The target was a PilZ domain-containing protein from Pseudomonadota.

Target sequence: MDEINERRQRQRVIVDQDSATVFRLSCDGAPMHVRDVSLDGFAMQAATAPDARHEFAFRLEHSRLPGVITGRAQVVNYARGVTADSGVAGCRILSVDGDGGEMLAQWLSEHVTRVASLPLTADEARHIVAGPSLV

Starting antibody Fv, with heavy (H:) and light (L:) chains each numbered sequentially: VH: EVQLVQSGAEVKKPGSSVKVSCKASGGIFRNYDISWVRQAPGQGLEWMGVIRPLFDKTNYAQKFQGRVTITADESTSTAYMELSSLRSEDTAVYYCARSPVLRPRLDYWGQGTLVTVSS VL: NFMLTQPHSVSESPGKTVTISCTRSSGSIGDDDVQWYQQRPGSAPTTVIYEDSKRPSGVPDRFSGSIDSSSNSASLTISGLKTEDEADYYCQSIDVSLASFVFGGGTKLTVL

Predicted starting complex, target first:
């Protein structure tokens, strides 16, 4: 685990998945492959290092839950990968429009319930999402 | 490095109880579930139950309900499995194994503890 | 409630390929991730495949996992067999309704 990921105060939820894409991210209108999402940030695949501190508009969608989450984010780090397109840009969320924060919490809670090793109650899932990363 | 170290082998009489310990190191103890799995001689793996220290919750396989108690002590990073009313068919190697709360797998295993139940 | 059924034993020659099946008795094999464990005599199990097809660091790429929805089964495939691959292999999934891990019965692999 990258030490940069250890500084987050919120659970990082791995959403890098099989053929069925659950979370779709776009940054300034460009589709991006998202690796993980938290209440305060996300990590996305990037072939080259973005400009440090670059701010951008983001749009996040869920394949089964209604709505669109929009806001502003900023690149805060980059980890180069072993192969092309395997680098990862870490981003913090600067702001979320409207009720997008509550929507994000709901989407992340639903996802952790789906991927948990053993079943979680709704309250437990919300606790995990709002707390520090377990790993 | 992640390591699960179990207590030593035990010989028990029918009707008694055994308590096996599993000390975990590496990572934050409460961030993982600890499962107990046994294997009778020449037999397959049999899941017994789990503790989730994050929420202080346990769940037991129906076969062992009422005879197994799984506990954890976060201050010593140690899980325990106690099996009561022992029978000869409880002779087995007992393993503890760790799973991340958000991934459905047993990623690290203890070395195993042989429990022999004989009259 | 479901069972995972594996063949009791399989054998094959060094350098060849073997496939070990793991058939789920009810519900879909694709609903819950499948893990595969290797157990050598006298040792604890170790993971060779997780989340259907992923390999932990240190596991050779000649180990692969797959899912077949039509036969409702998972498979562990070991290519380029080596004598060191001789071991017992277990598949494992989760029964969400019982909050329980479920193991297959295990398969003894003999490398002749």
């Amino acid at each position: 685990m990258d030490e940069i990921n250890e500084r987050r105060q919120r659970q990082r939820v791995i959403v890098d998945q099989d053929s069925a894409t659950v979370f779709r991210l776009s940054c300034d209108g460009a589709p991006m492959h998202v690796r993980d999402v938290s209440l305060d940030g996300f990590a996305m695949q990037a072939a080259t290092a973005p400009d440090a501190r670059h701010e951008f508009a983001f749009r996040l969608e869920h394949s089964r839950l209604p709505g669109v989450i929009t806001g502003r984010a900023q690149v805060v780090n980059y980890a180069r990968g072993v192969t092309a397109d395997s680098g990862v840009a870490g981003c913090r969320i600067l702001s979320v429009d409207g009720d997008g924060g509550e929507m994000l919490a709901q989407w992340l809670s639903e996802h952790v319930t789906r991927v948990a090793s053993l079943p979680l109650t709704a309250d437990e899932a919300r606790h995990i999402v709002a707390g520090p990363s377990l790993v | 490095e992640v390591q699960l170290v179990q207590s030593g082998a035990e010989v028990k009489k029918p009707g008694s109880s055994v308590k096996v310990s599993c000390k975990a190191s590496g990572g934050i103890f409460r961030n993982y579930d600890i499962s107990w799995v046994r294997q009778a001689p020449g037999q397959g793996l049999e899941w017994m139950g789990v503790i989730r220290p994050l929420f202080d919750k346990t769940n037991y396989a129906q076969k062992f309900q009422g005879r197994v108690t799984i506990t954890a002590d976060e201050s010593t990073s140690t899980a325990y499995m106690e099996l009561s009313s022992l029978r000869s068919e409880d002779t087995a190697v007992y393993y503890c194994a760790r799973s991340p709360v958000l991934r459905p797998r047993l990623d690290y295993w203890g070395q195993g503890t042989l429990v022999t139940v004989s009259s | 409630n479901f069972m995972l059924t594996q063949p009791h034993s399989v054998s094959e020659s060094p350098g060849k390929t073997v496939t070990i099946s793991c058939t789920r008795s009810s519900g879909s094999i694709g609903d819950d991730d499948v893990q595969w464990y290797q157990q050598r005599p006298g040792s604890a199990p170790t993971t060779v495949i997780y989340e259907d097809s992923k390999r932990p660091s240190g596991v050779p790429d000649r180990f692969s996992g797959s899912i077949d929805s039509s036969s409702n089964s998972a498979s562990l495939t070991i290519s380029g067999l080596k004598t060191e691959d001789e071991a017992d292999y277990y598949c494992q999934s989760i029964d969400v309704s019982l909050a329980s891990f479920v193991f297959g019965g295990g398969t003894k692999l003999t490398v002749l």

Nothing was assayed; all structures and effects on binding were predicted computationally.

## Variant 1

Mutating L to D at position H:102 and S to K at L:100 made predicted binding far worse than in the starting parent sequence. H:L102 had rested against target Q11, V112 and L134, whereas L:S100 only grazed target L118. The variant could not be placed reliably. A charge in a largely nonpolar site was a plausible cause, although neither mutation was isolated.

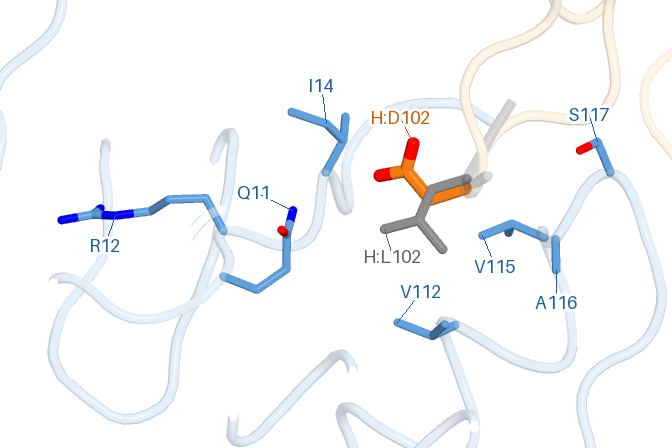
L (gray) to D (orange) at H:102, with target residues including Q11 and V112 in blue. Each close-up shows one of several predicted models, with close polar atoms joined by dashes; the text goes by what most predictions agree on, which may be fewer bonds.

## Variant 2

With L to Q at position H:54, L to T at H:102 and F to Y at L:101, predicted binding fell sharply. H:L54 had contacted target I128 and L134, and L:F101 target L118. No dependable pose emerged, but all three mutations added polarity where hydrophobic side chains had packed.

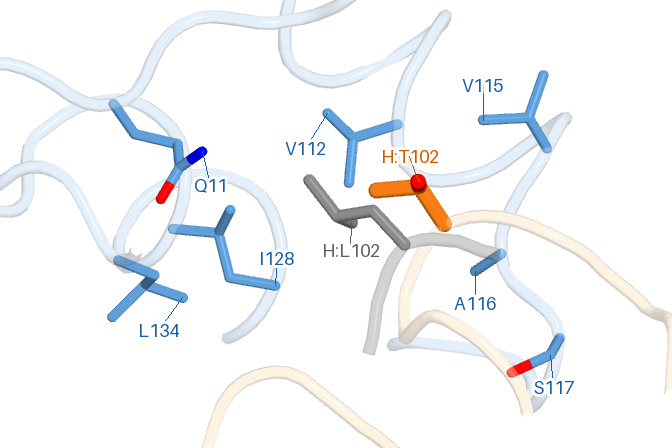
L to T at H:102, near target Q11, V112 and L134.

## Variant 3

Changing Y to K at position H:32, F to I at H:55 and P to Y at H:104 gave much looser modelled binding. H:F55 had lain against target E124, H127 and I128, while the other two made only marginal contact. Losing its ring may have mattered, but the new arrangement was uncertain.

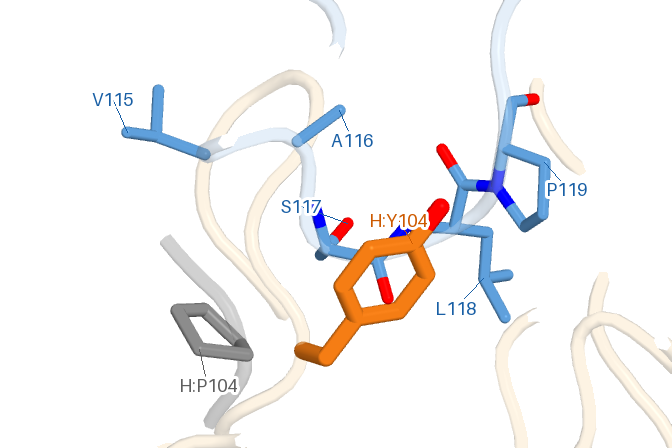
P to Y at H:104, overlaid on the parent's pose beside target V115 to P119.

## Variant 4

Mutating S to F at position L:100 and F to A at L:101 seemed to diminish predicted affinity. The binding mode was unresolved. Alanine was probably too short to replace the ring against target L118, and a ring one position earlier apparently did not compensate.

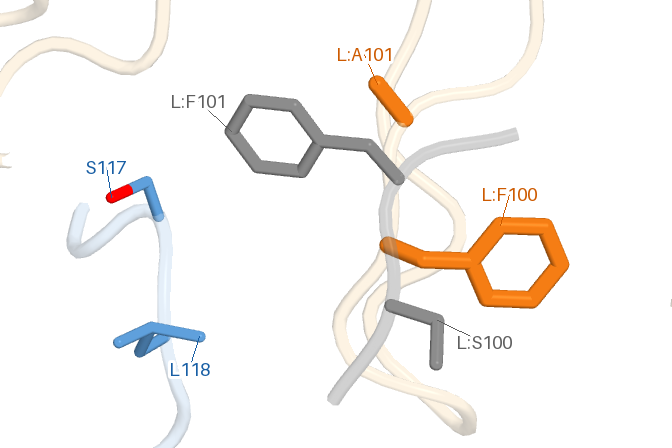
S to F at L:100 and F to A at L:101, beside target S117 and L118.

## Variant 5

Against the parent sequence, L to W at position H:54 with L to M at H:102 was predicted to be far worse. Both leucines had touched target L134. The variant had no reliable pose despite remaining hydrophobic, suggesting that shape also mattered at one or both sites.

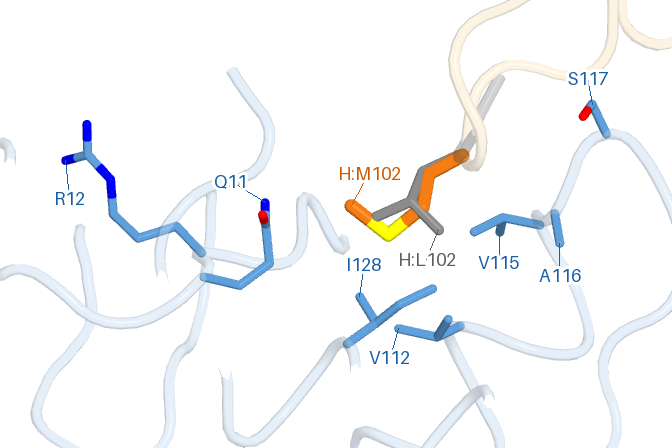
L to M at H:102, near target Q11, V112 and I128.

## Variant 6

With L to I at position H:102 alone, computed binding went down. Isoleucine kept target Q11 but lost V112 and L134, and the backbones of H:P100 and H:V101 lost their hydrogen bonds to target S117. Branching nearer the backbone may have displaced the loop, outweighing new contacts elsewhere with target Q17, L118 and L120.

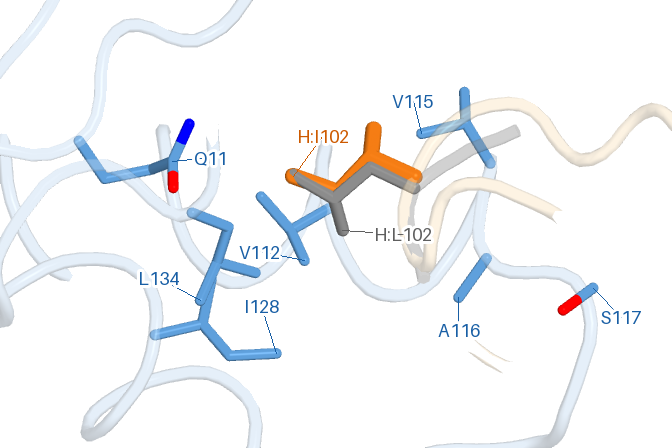
L to I at H:102, amid target Q11, V112, S117 and L134.

## Variant 7

After F to L at position L:101, the antibody was expected to bind much like the parent sequence. Leucine scarcely reached target L118, against which phenylalanine had packed, so the ring appeared dispensable. The mutation was not retained.

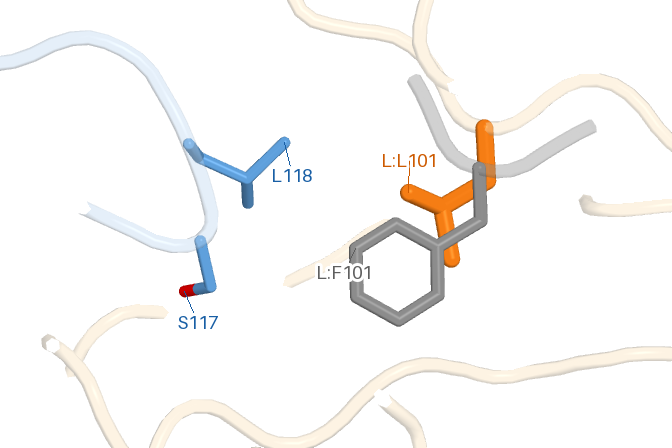
F to L at L:101, beside target S117 and L118.

## Variant 8

Mutating V to W at position H:101 appeared to reduce modelled affinity greatly. Valine had contacted target L134 while its backbone hydrogen-bonded to target S117. Tryptophan may have been too bulky for this close approach, although no trustworthy pose was available to confirm it.

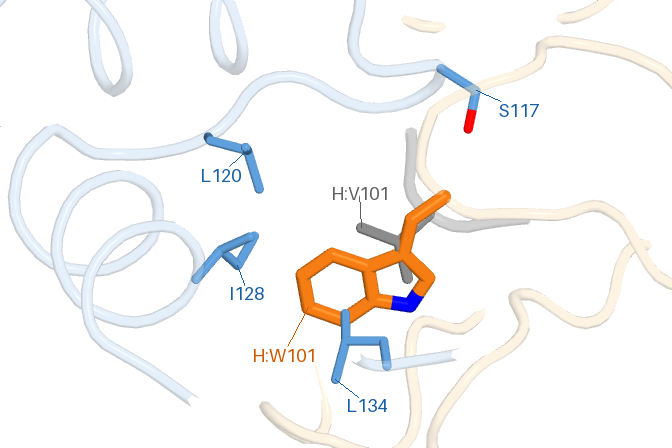
V to W at H:101, near target S117 and L134.

## Variant 9

Relative to the parent sequence, Y to W at position H:32 was predicted to be about equivalent. The larger ring turned a glancing contact with target V135 into packing, and contacts formed elsewhere with target I128 and Q17. These brought no evident benefit, and tyrosine was kept.

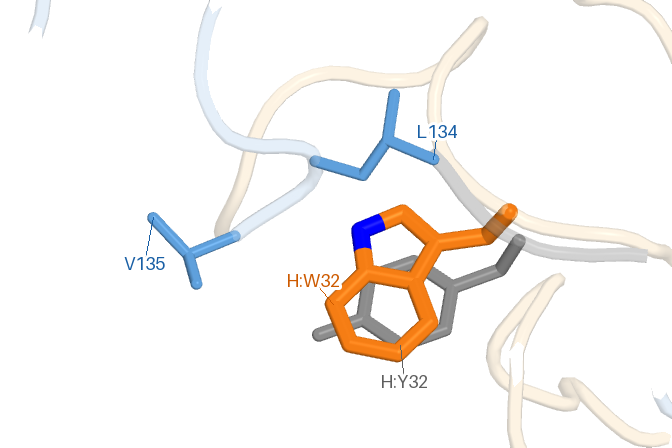
Y to W at H:32, beside target L134 and V135.

## Variant 10

With I to T at position H:28, R to K at H:103 and D to L at L:33, predicted binding went up. H:28 and L:33 lacked persistent target contacts before and after, and H:K103, like the arginine, merely brushed target V115 and S117. The contacts did not explain the gain. All three mutations entered the parent sequence.

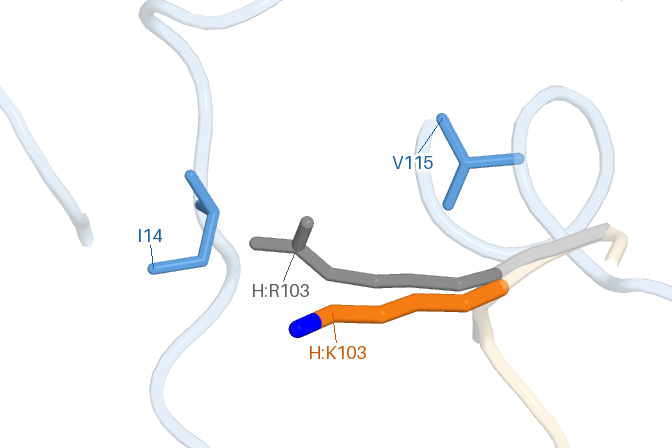
R to K at H:103, near target I14 and V115.

## Variant 11

Changing P to K at position H:104 and V to T at L:96 gave tighter modelled binding. Proline had rested on target S117, whereas lysine lay against V115 and hydrogen-bonded to the backbone of A116. L:96 touched target P119 either way, making lysine the likelier, though unproven, contributor. Both mutations were carried forward.

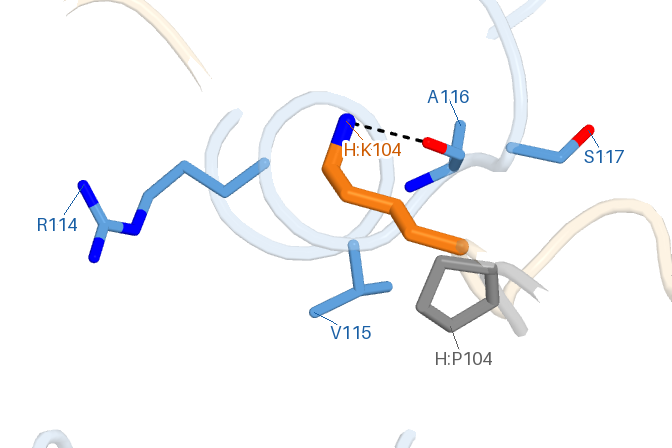
P to K at H:104, beside target R114 to S117.

## Variant 12

Mutating F to K at position L:101 seemed to enhance predicted affinity. Lysine preserved packing against target L118 and added hydrogen bonds to the backbone and side chain of S117. Its aliphatic stem and amino tip apparently suited these adjacent nonpolar and polar residues. Elsewhere, H:Y32 gained a hydrogen bond to target V135, H:F55 exchanged target H127 for L120, and H:L54 lost target I128. The mutation joined the parent sequence.

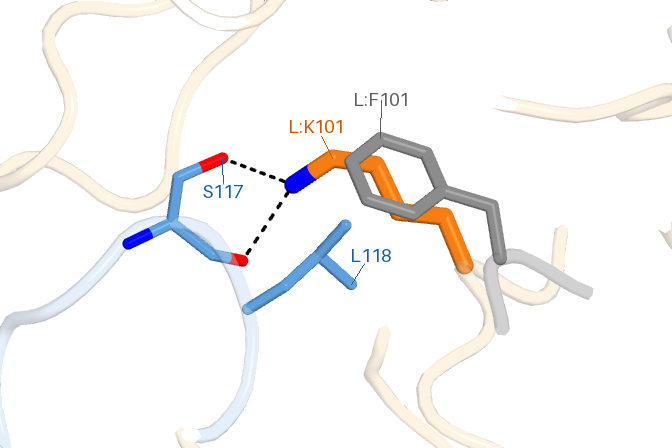
F to K at L:101, beside target S117 and L118.

## Variant 13

Compared with this parent sequence, K to P at position H:104 with K to Y at L:101 was predicted to be far worse. The replacements packed against target S117 and L118, respectively, but the lysines' hydrogen bonds to R114, A116 and S117 disappeared. Packing alone seemed a poor substitute.

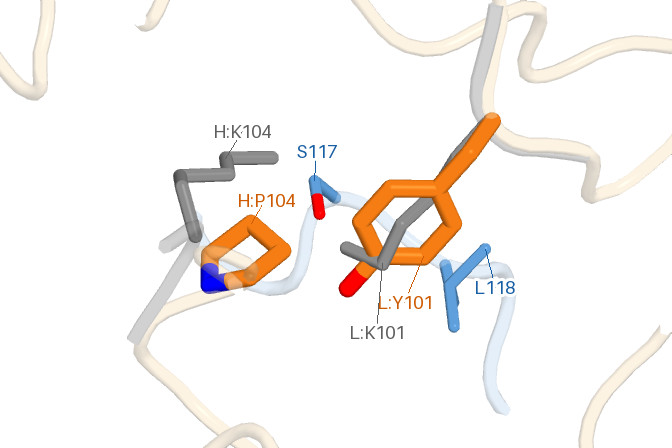
K to P at H:104 and K to Y at L:101 near target S117 and L118, with the parent overlaid on the new pose.

## Variant 14

With L to V at position H:54, K to N at L:54 and K to S at L:101, computed binding declined. The shorter H:V54 and L:S101 hardly reached target L134 and L118, respectively, and L:101 no longer bonded to target S117. A new hydrogen bond from L:N54 to the backbone of target Q17 apparently could not offset these losses.

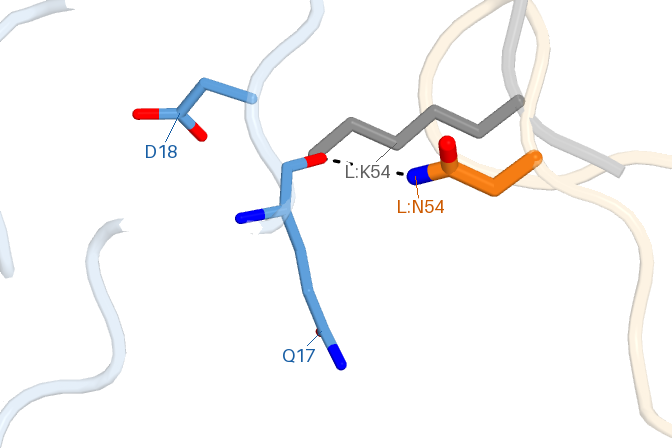
K to N at L:54, beside target Q17 and D18.

## Variant 15

After D to N at position H:33, F to R at H:55 and T to L at L:96, the antibody was expected to bind far more loosely. H:33 lost its hydrogen bond to target S117, while L:96 still touched target P119. H:R55 gave up the ring's packing against target L120, E124 and I128 without forming a salt bridge to E124. Either heavy-chain mutation could have driven the decline.

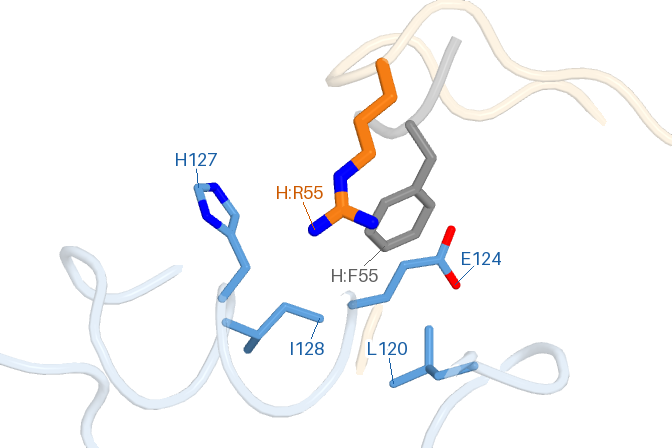
F to R at H:55, near target L120, E124, H127 and I128.

## Variant 16

Mutating S to D at position H:99, P to G at H:100 and K to P at H:104 seemed to lower predicted affinity. H:99 still hydrogen-bonded to target S117 and H:100 still skimmed it, but proline could not reproduce lysine's bonds to target R114 and A116. H:D33 and H:R52 also lost bonds to target S117 and L118, respectively, suggesting a wider disturbance.

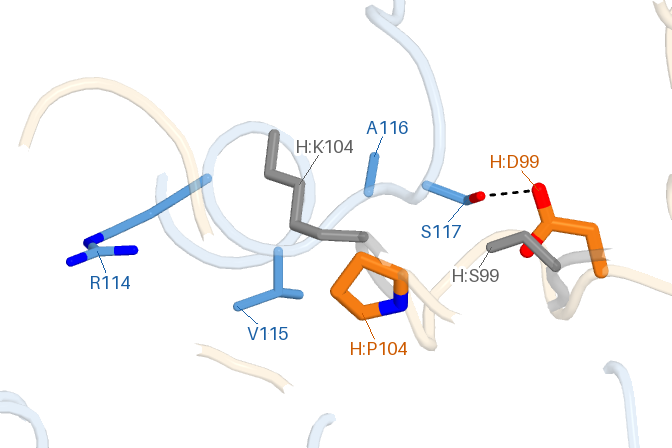
K to P at H:104 and S to D at H:99, beside target R114 to S117.

## The resulting design

Variant 12 was the best overall and was predicted to bind far better than the starting antibody. It carried the new residues H:T28, H:K103, H:K104, L:L33, L:T96 and L:K101.

Final sequence: VH: EVQLVQSGAEVKKPGSSVKVSCKASGGTFRNYDISWVRQAPGQGLEWMGVIRPLFDKTNYAQKFQGRVTITADESTSTAYMELSSLRSEDTAVYYCARSPVLKKRLDYWGQGTLVTVSS VL: NFMLTQPHSVSESPGKTVTISCTRSSGSIGDDLVQWYQQRPGSAPTTVIYEDSKRPSGVPDRFSGSIDSSSNSASLTISGLKTEDEADYYCQSIDTSLASKVFGGGTKLTVL

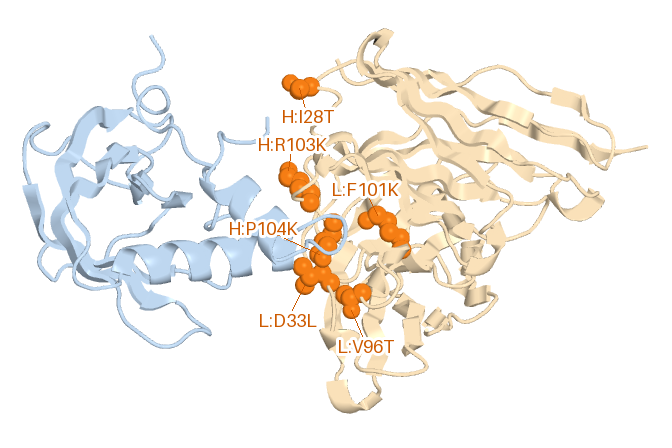
The final complex, with the target pale blue, the binder pale orange and the mutated side chains as orange spheres.

The predictions favored a binder that surrounded target R114 to P119 with hydrogen bonds. Lysines at H:104 and L:101 combined long donor side chains with nonpolar packing, although only L:K101 was tested alone. H:D33, H:S99 and the backbone of H:V101 engaged target S117, while H:R52 bonded to the backbones of target L118 and P119.

Around this polar center, the models favored leucine at H:102 against target V112 and L134, a compact valine at H:101 and, less certainly, leucine at H:54 and phenylalanine at H:55. H:K57 supplied a salt bridge to target E124 but was never varied. The predictions argued against replacing H:L102, even with its isomer, placing a bulky ring at H:101, adding polarity at the heavy chain's hydrophobic contacts, or exchanging H:K104 and L:K101 for residues unable to make their hydrogen bonds.